# Nanobody mutations against an LpdD-like protein

The target was an LpdD-like chaperone-like domain-containing protein from Paenibacillaceae.

Target sequence: MGTFDDLELKAIRLGLDHLIVITGGAAHVGAASTSFPAANGAIETYTAAVPGHKEHLLTDGLADQISRQLGVTAVVVMGIHYDGLKPEEIEEISRRTERMVDSYIAEIKSANG

Starting nanobody, numbered sequentially: EVQLVESGGGLVKPGGSLRLSCAASGFTSNIVGMAWFRQAPGKEREFVSAIFVAGPSYYADSVKGRFTISRDNAKNSLYLQMNSLRAEDTAVYYCAAYSAKSPRSGFDYWGQGTLVTVSS

Predicted starting complex, target first:
């Protein structure tokens, strides 16, 4: 497992809202985050994390970004597992998943405009 | 840094209309949404309406059908058209903005407010 080229983003539209699934490696669900515009005008995020998994460190921010930029509910489910990750590799995964979400948001903004 | 400046507040009779404006200046490229809040004396600040640059608009139940939020992207300006005003709409109205890069929920930038008084 030299690279993280198997990171993948799949999206399902649920009306105006977005369900995003990001996978990599020996994928199994580690966390899911839901973000949405709340009644008080703020973007709120709720996360369920499987014990022993670290995906919640990423799903919180990714869901928040989608909801904040598109103004709707977004769910990000992540299942990423690579053996023996070093801190710099965790950072690389973070950067790659952020770029994948940014690209998705850009596609949605282009289709909406 | 973004600065938000509200204008258009004033005294109006019940049933009347006012149009509020909010001018955004500075580094505005990271703004992805804008909103109006209001605070009546002795009360907590409450949400009025929001508009997202790439998404829908939202309204508090108390103002639906009477208030309309809109945005002029070219001028980086936010508007609130307030029709059928009632005494309970009396408040200081604040403009607020969402940043794309904020790690916190809520709004990153706030204006100084403009007073709307609805009085018979």
């Amino acid at each position: 497992m030299g690279t993280f080229d198997d990171l993948e983003l799949k999206a399902i539209r649920l009306g105006l809202d977005h369900l995003i699934v990001i996978t990599g490696g020996a994928a199994h669900v580690g966390a899911a985050s839901t973000s949405f515009p709340a009644a008080n005008g703020a973007i709120e995020t709720y996360t369920a994390a499987v014990p022993g998994h670290k995906e919640h460190l990423l799903t919180d921010g990714l869901a928040d970004q989608i909801s904040r930029q598109l103004g709707v509910t977004a769910v990000v489910v992540m299942g990423i597992h690579y053996d023996g990750l070093k801190p710099e590799e965790i950072e690389e995964i973070s950067r790659r998943t952020e770029r994948m979400v940014d690209s998705y948001i850009a596609e949605i903004k282009s289709a909406n405009g | 840094e973004v600065q938000l400046v509200e204008s258009g507040g004033g005294l109006v009779k019940p049933g009347g209309s006012l149009r509020l404006s909010c001018a955004a200046s500075g580094f505005t490229s990271n703004i992805v949404g804008m909103a109006w809040f209001r605070q009546a004396p002795g009360k907590e600040r409450e949400f009025v309406s929001a508009i997202f640059v790439a998404g829908p608009s939202y309204y508090a139940d108390s103002v639906k059908g009477r208030f309309t939020i809109s945005r002029d992207n070219a001028k980086n300006s936010l508007y609130l058209q307030m029709n059928s005003l009632r005494a309970e709409d009396t408040a200081v109205y604040y403009c607020a903005a969402y940043s794309a890069k904020s790690p916190r929920s809520g709004f990153d930038y706030w204006g100084q407010g403009t007073l709307v008084t609805v009085s018979s």

Every structure and every effect on binding described here was predicted by computation, not measured.

## Trial 1: Y98W+R104E

Y98W+R104E, both in CDR3, ranked far worse than the starting design, our first incumbent. The binder's Tyr98 had hydrogen-bonded to the backbone of target Gly41 and rested on Ile43, while its Arg104 backbone bonded to target Arg68. The variant had no reliable pose, and either tryptophan's bulk or the charge reversal could have been responsible.

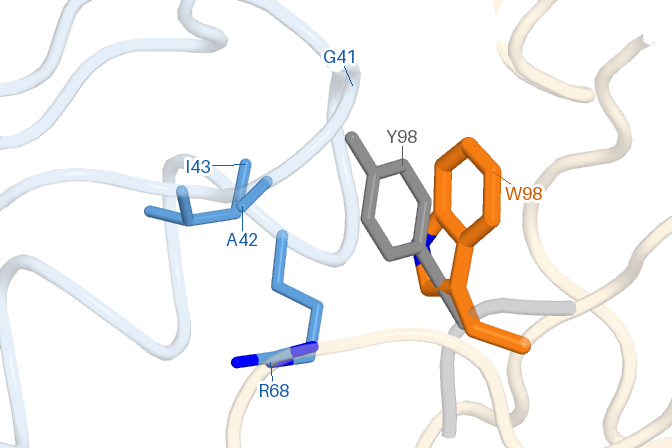
Y98W, with the old side chain gray, the new one orange, and target Gly41, Ile43 and Arg68 blue. Dashes in these pictures mark polar contacts in a single prediction; a bond that most other predictions lack is treated as absent in the text.

## Trial 2: F52Q

F52Q, in CDR2, also ranked far worse. Phe52 had lain against target Pro37, Ile43 and Gly71, and with glutamine the nanobody could not be placed confidently. This largely nonpolar patch probably suited a ring better than a flexible amide.

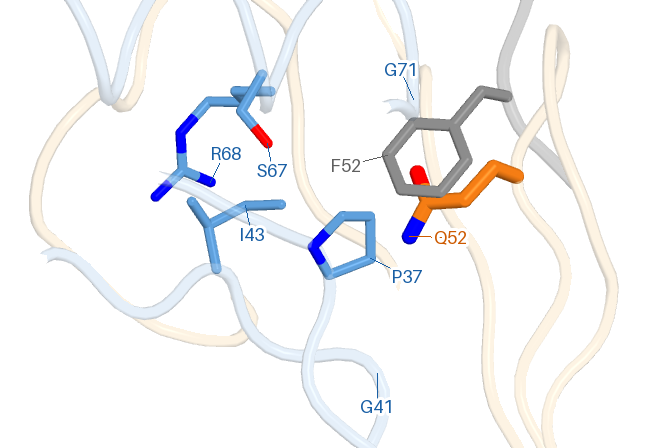
F52Q beside target Pro37, Ile43 and Gly71.

## Trial 3: V32A+Y98L

V32A+Y98L ranked better and became the incumbent. In CDR1, Ala32 kept valine's contact with target Arg68 but lost Gln69. Leu98 gave up tyrosine's contacts with target Gly41 and Ile43 to lean on Arg68, whose backbone hydrogen-bond partner switched from binder Gly106 to Ser99. Smaller side chains may have fitted more easily around that helical arginine, though neither mutation was tested alone.

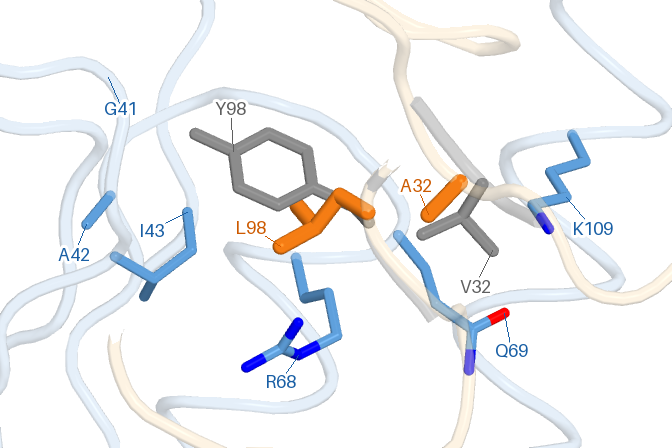
V32A+Y98L with target Gly41, Ile43, Arg68 and Gln69.

## Trial 4: F52I+A54N

With F52I+A54N, the design ranked far worse and lacked a dependable pose. The pair removed the ring beside target Pro37 and put a larger, polar residue where binder Ala54 had touched target Lys109. Ring loss was a plausible cause, but asparagine could have contributed.

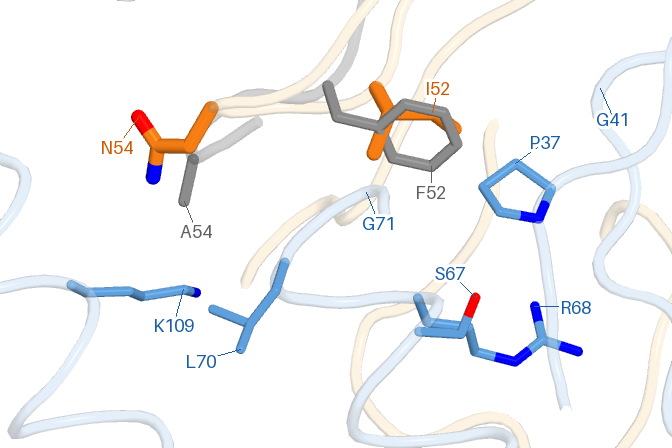
F52I+A54N near target Pro37, Gly71 and Lys109.

## Trial 5: F52M+A54Q+Y58W

F52M+A54Q+Y58W likewise ranked far worse. It disturbed the same CDR2 positions and enlarged Tyr58, which had rested on target Pro37 and hydrogen-bonded to the Gly71 backbone. No convincing complex emerged. Hydrophobicity alone may have been insufficient at position 52, although the accompanying mutations blurred that reading.

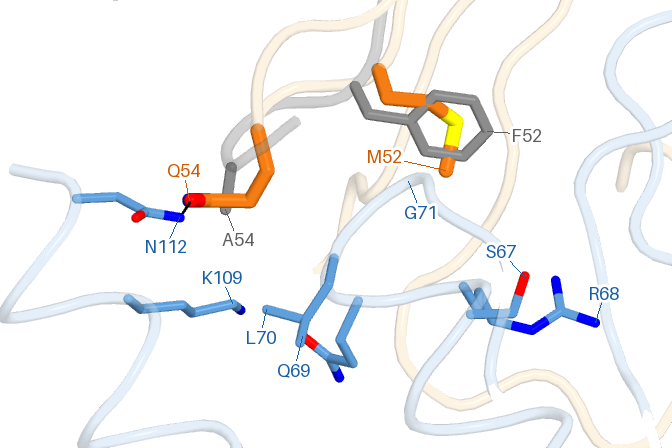
F52M+A54Q near target Gly71, Lys109 and Asn112.

## Trial 6: K101G+D108G

Back in CDR3, K101G+D108G ranked far worse, leaving the pose uncertain. The binder's Lys101 had formed a salt bridge with target Asp102, whereas its Asp108 had no steady partner on the target. The glycines removed that charge pair and may also have loosened the loop.

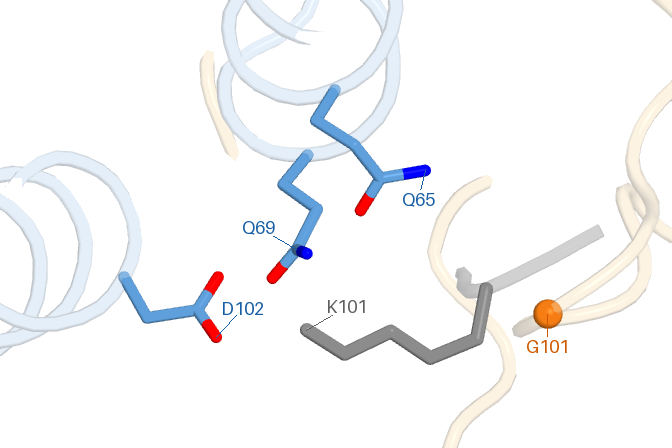
K101G laid onto the earlier design's pose, with target Gln65, Gln69 and Asp102.

## Trial 7: Y58W+S99A+F107I

Y58W+S99A+F107I ranked worse, though less dramatically. Trp58 still bonded to the target's Gly71 backbone but lost Pro37. Ala99 kept the backbone bond to target Arg68, and Ile107, like phenylalanine, touched Gly41. In the framework, Phe47 shifted from target Asn40 to Ala39 as Phe37 picked up Asn40. Lost packing at 58 or the missing ring at 107 might have explained the decline.

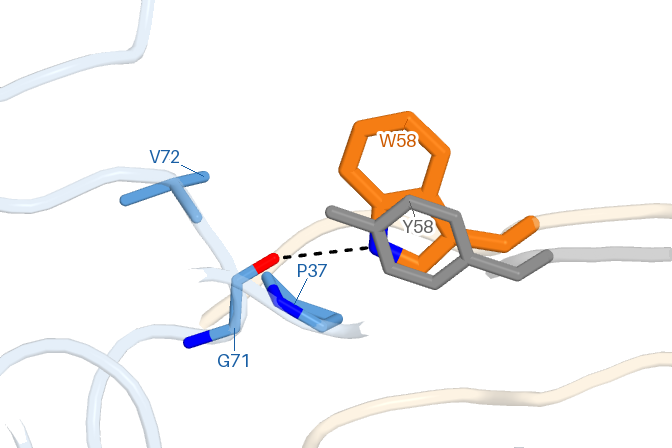
Y58W with target Pro37, Gly71 and Val72.

## Trial 8: G55E+L98I+P103E

The combination G55E+L98I+P103E ranked far worse, with no trustworthy pose. Binder Gly55 had only grazed target Leu70, Pro103 had grazed Arg68, and Leu98 had rested against that same arginine. Glycine and proline often set loop shape, so the glutamates may have distorted the loops, but no mutation could be singled out.

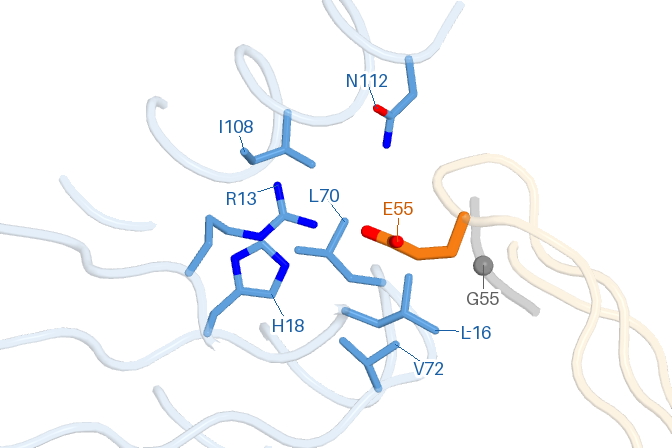
G55E near target Leu16, Leu70 and Val72.

## Trial 9: A32L

On its own, A32L ranked far worse. Ala32 had sat against target Arg68, and the leucine variant found no settled placement. Since both alanine and valine had been accommodated, leucine probably exceeded the room beside the helix.

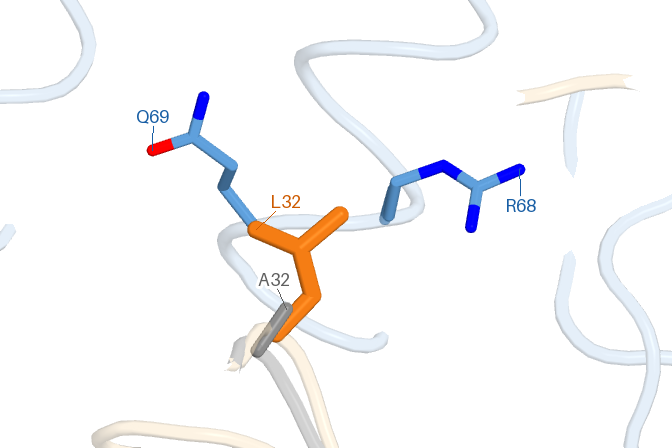
A32L laid onto the earlier design's pose, beside target Arg68 and Gln69.

## Trial 10: A100T

A100T left the ranking about the same, so the incumbent stayed. Thr100 preserved alanine's backbone hydrogen bond to target Gln65 and added packing against Gln69. A backbone bond can survive a side-chain swap, and the extra contact brought no evident benefit.

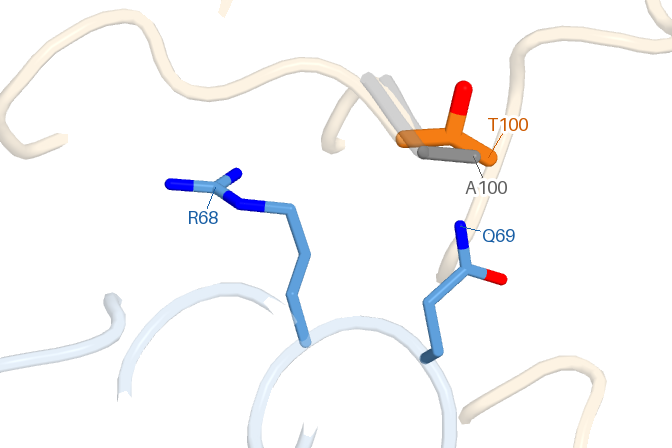
A100T with target Arg68 and Gln69.

## Trial 11: A32V+F52Y+F107Y

A32V+F52Y+F107Y ranked better, and all three mutations were carried forward. The restored Val32 reached target Gln69 as well as Arg68. Tyr52 retained target Pro37 and Gly71, though not Ile43, while Tyr107 added a hydrogen bond to the backbone of Gly41, which phenylalanine had merely touched. Binder Ala54 also moved from target Lys109 to Leu70. Keeping the rings while offering a hydroxyl to exposed backbone plausibly helped, but the credit belonged to the set.

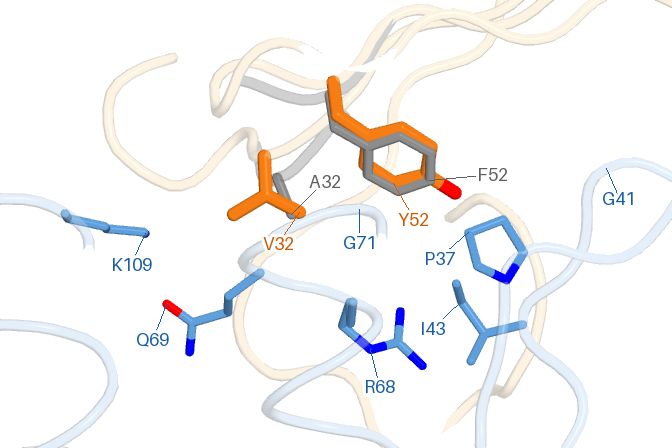
A32V+F52Y with target Pro37, Arg68, Gln69 and Gly71.

## Trial 12: Y52A+S99D

Against this new incumbent, Y52A+S99D ranked far worse and gave no reliable complex. Alanine stripped away the ring covering target Pro37 and Gly71. Aspartate replaced a serine that was only brushing target Arg68, and any attraction between those charges failed to rescue the pair.

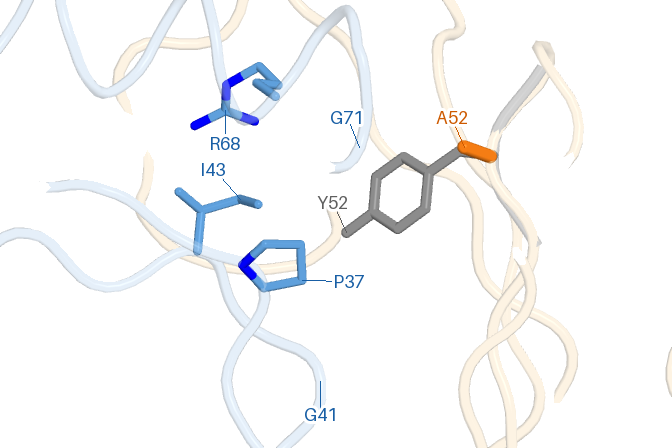
Y52A laid onto the earlier design's pose, with target Pro37, Ile43 and Gly71.

## Trial 13: S105F

The single mutation S105F ranked far worse. In CDR3, Ser105 had made only glancing contact with target Ala42, Ile43 and Arg68, yet phenylalanine left the pose unresolved. The likely lesson was that light contact did not mean spare room.

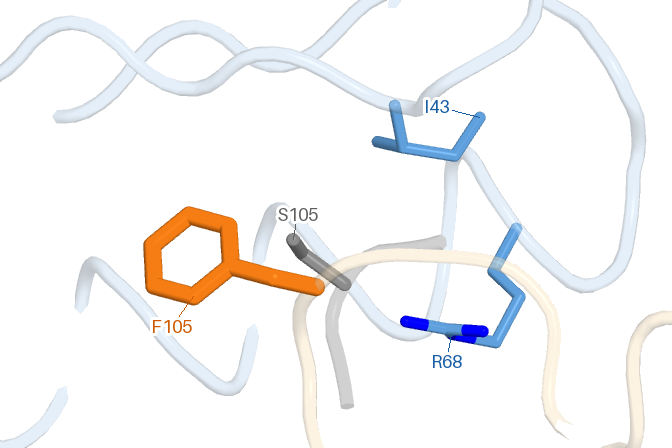
S105F beside target Ile43 and Arg68.

## Trial 14: Y107R

Y107R, too, ranked far worse. Tyr107 had both covered target Gly41 and bonded to its backbone, and with arginine no clear pose remained. Arginine can donate hydrogen bonds, but its long, charged chain was apparently a poor substitute for the ring.

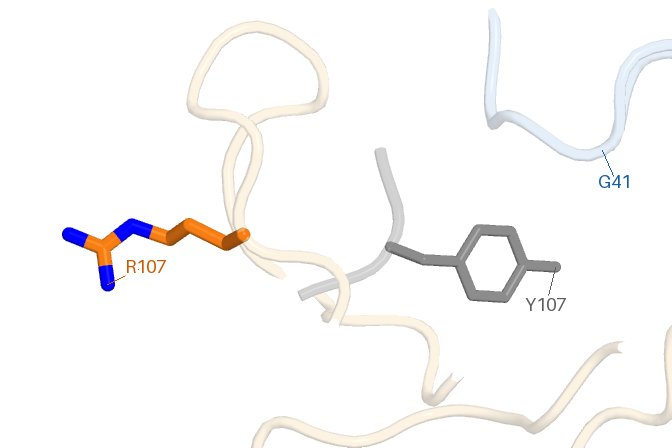
Y107R laid onto the earlier design's pose, beside target Gly41.

## Trial 15: S57T+S105G

S57T+S105G ranked better and took over as incumbent. The mutated residues' own contacts did not explain why: position 57 still had no steady partner, and 105 still skimmed target Ala42, Ile43 and Arg68.

Elsewhere, binder Arg104 traded its backbone bond to target Arg68 for a salt bridge with Asp60. Binder Ser102 gained a hydrogen bond to Arg68, and Lys101 lost its bridge to target Asp102. Glycine may have let CDR3 resettle, although its effect was not separated from threonine's.

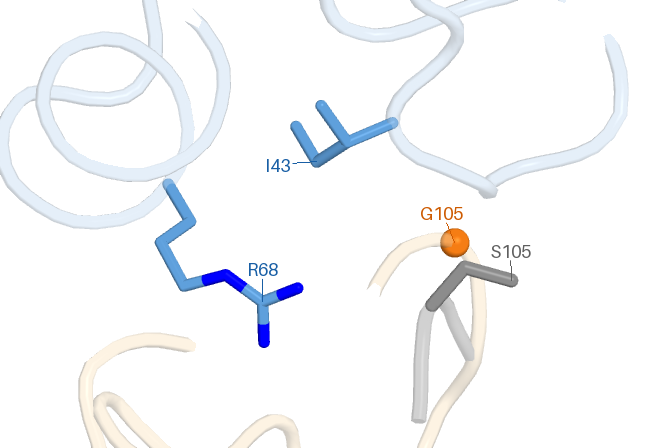
S105G beside target Ile43 and Arg68.

## Trial 16: P56T+R104G

P56T+R104G ranked far worse and could not be positioned with confidence. Binder Pro56 had nestled against target Gly71 and Val72, while Arg104 had lain along Asp60 and Asp64, forming both a salt bridge and a hydrogen bond with Asp60. Losing either proline's rigidity or the charge facing this acidic helix could have been costly.

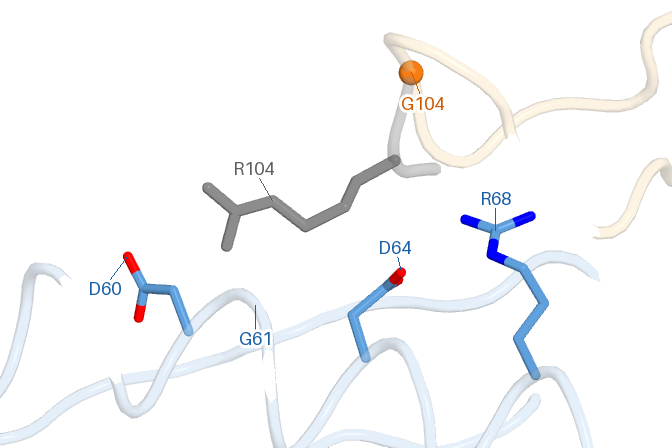
R104G with target Asp60, Asp64 and Arg68.

## Trial 17: Y52F+Y107T

The pair Y52F+Y107T ranked far worse, without a credible pose. In the incumbent, Tyr52 had contacted target Pro37, Ile43 and Gly71, and Tyr107 had bonded to Gly41. Because Phe52 had served in earlier incumbents, suspicion fell more on the short threonine, though this remained an inference.

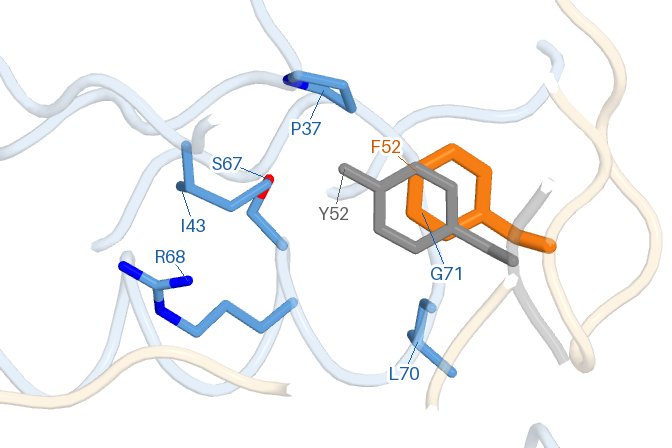
Y52F with target Pro37, Ile43 and Gly71.

## Trial 18: P56M+G105L+Y107S

P56M+G105L+Y107S also ranked far worse. It removed the proline beside target Gly71 and Val72, added bulk near Ile43, and took the ring away from Gly41. Each echoed an earlier setback, and with no firm pose their effects could not be untangled.

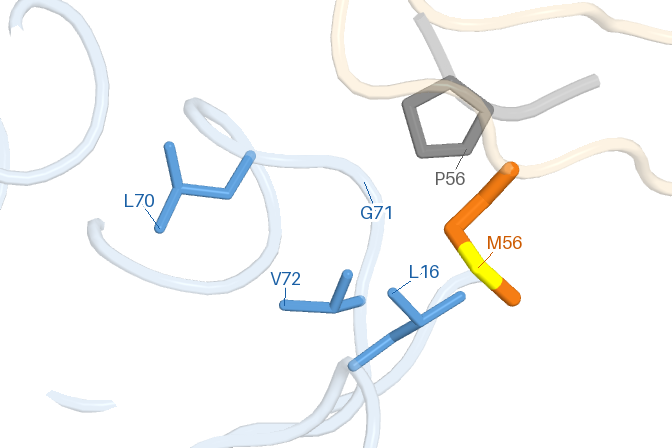
P56M near target Leu70, Gly71 and Val72.

## Trial 19: L98I

Tried alone, L98I ranked better and was kept. Position 98 moved its packing from target Arg68 to Ala42. Binder Tyr52 gained a hydrogen bond to the target's Gly41 backbone and Arg104 reached Thr45, while Val32 lost target Gln69 and Ala100 lost Gln65. Isoleucine branches closer to the backbone, which may have seated CDR3 better against the strand. Its company in trial 8, or the different incumbent then, had presumably hidden this benefit.

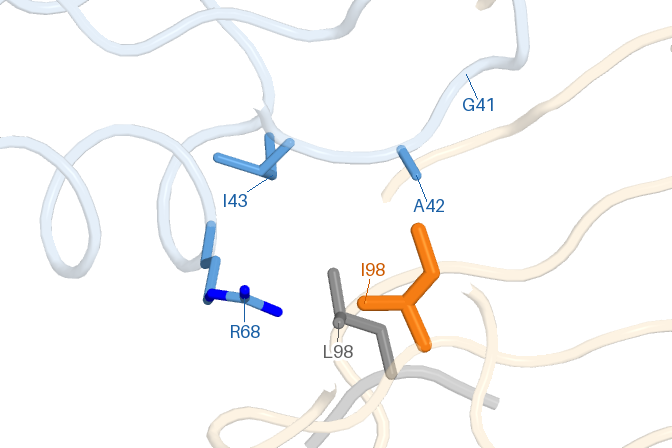
L98I with target Ala42, Ile43 and Arg68.

## The resulting design: F52Y+S57T+Y98I+S105G+F107Y

That last incumbent was the best overall. It ranked far better than the start, and its interface was predicted with confidence.

Final sequence: EVQLVESGGGLVKPGGSLRLSCAASGFTSNIVGMAWFRQAPGKEREFVSAIYVAGPTYYADSVKGRFTISRDNAKNSLYLQMNSLRAEDTAVYYCAAISAKSPRGGYDYWGQGTLVTVSS

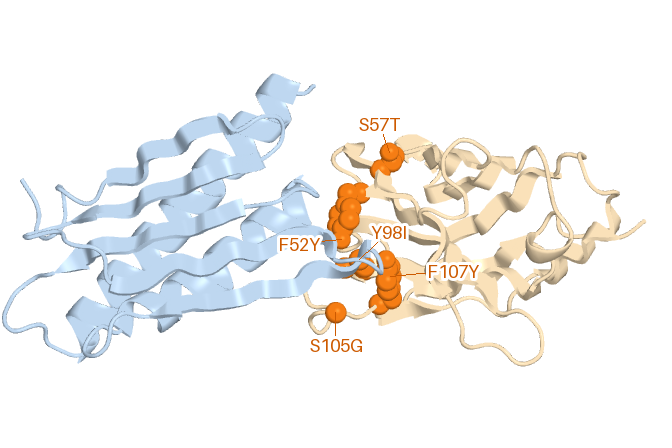
The whole final complex, with the target pale blue, the binder pale orange, and side chains that differ from the start as orange spheres.

## What this target wanted from a binder

The predictions favored an aromatic residue at binder position 52, over target Pro37, Ile43 and Gly71, supported by Pro56 and Tyr58. They also favored tyrosine at 107, which in the final model bonded to the target's Asn40 backbone and rested on Ala42. Framework Phe47 covered neighboring Asn40 and Gly41.

Elsewhere in CDR3, the preferred combination was isoleucine at 98 against target Ala42, arginine at 104 bridging to Asp60 and Asp64, and glycine at 105, whose backbone bonded to Asn40 and Ile43. Target Arg68 was held by the backbones of binder Ser99 and Ser102, with a compact valine at 32 alongside.

The clearest things to avoid, each shown by a single mutation, were leucine at 32, glutamine at 52, phenylalanine at 105 and arginine at 107. Every variant lacking a ring at 52 or 107 ranked worse, as did those replacing Pro56 or Arg104, although most carried other mutations too. Overall, predicted binding was best served by keeping those rings, facing the acidic helix with a positive charge, and leaving the apparently tight positions small.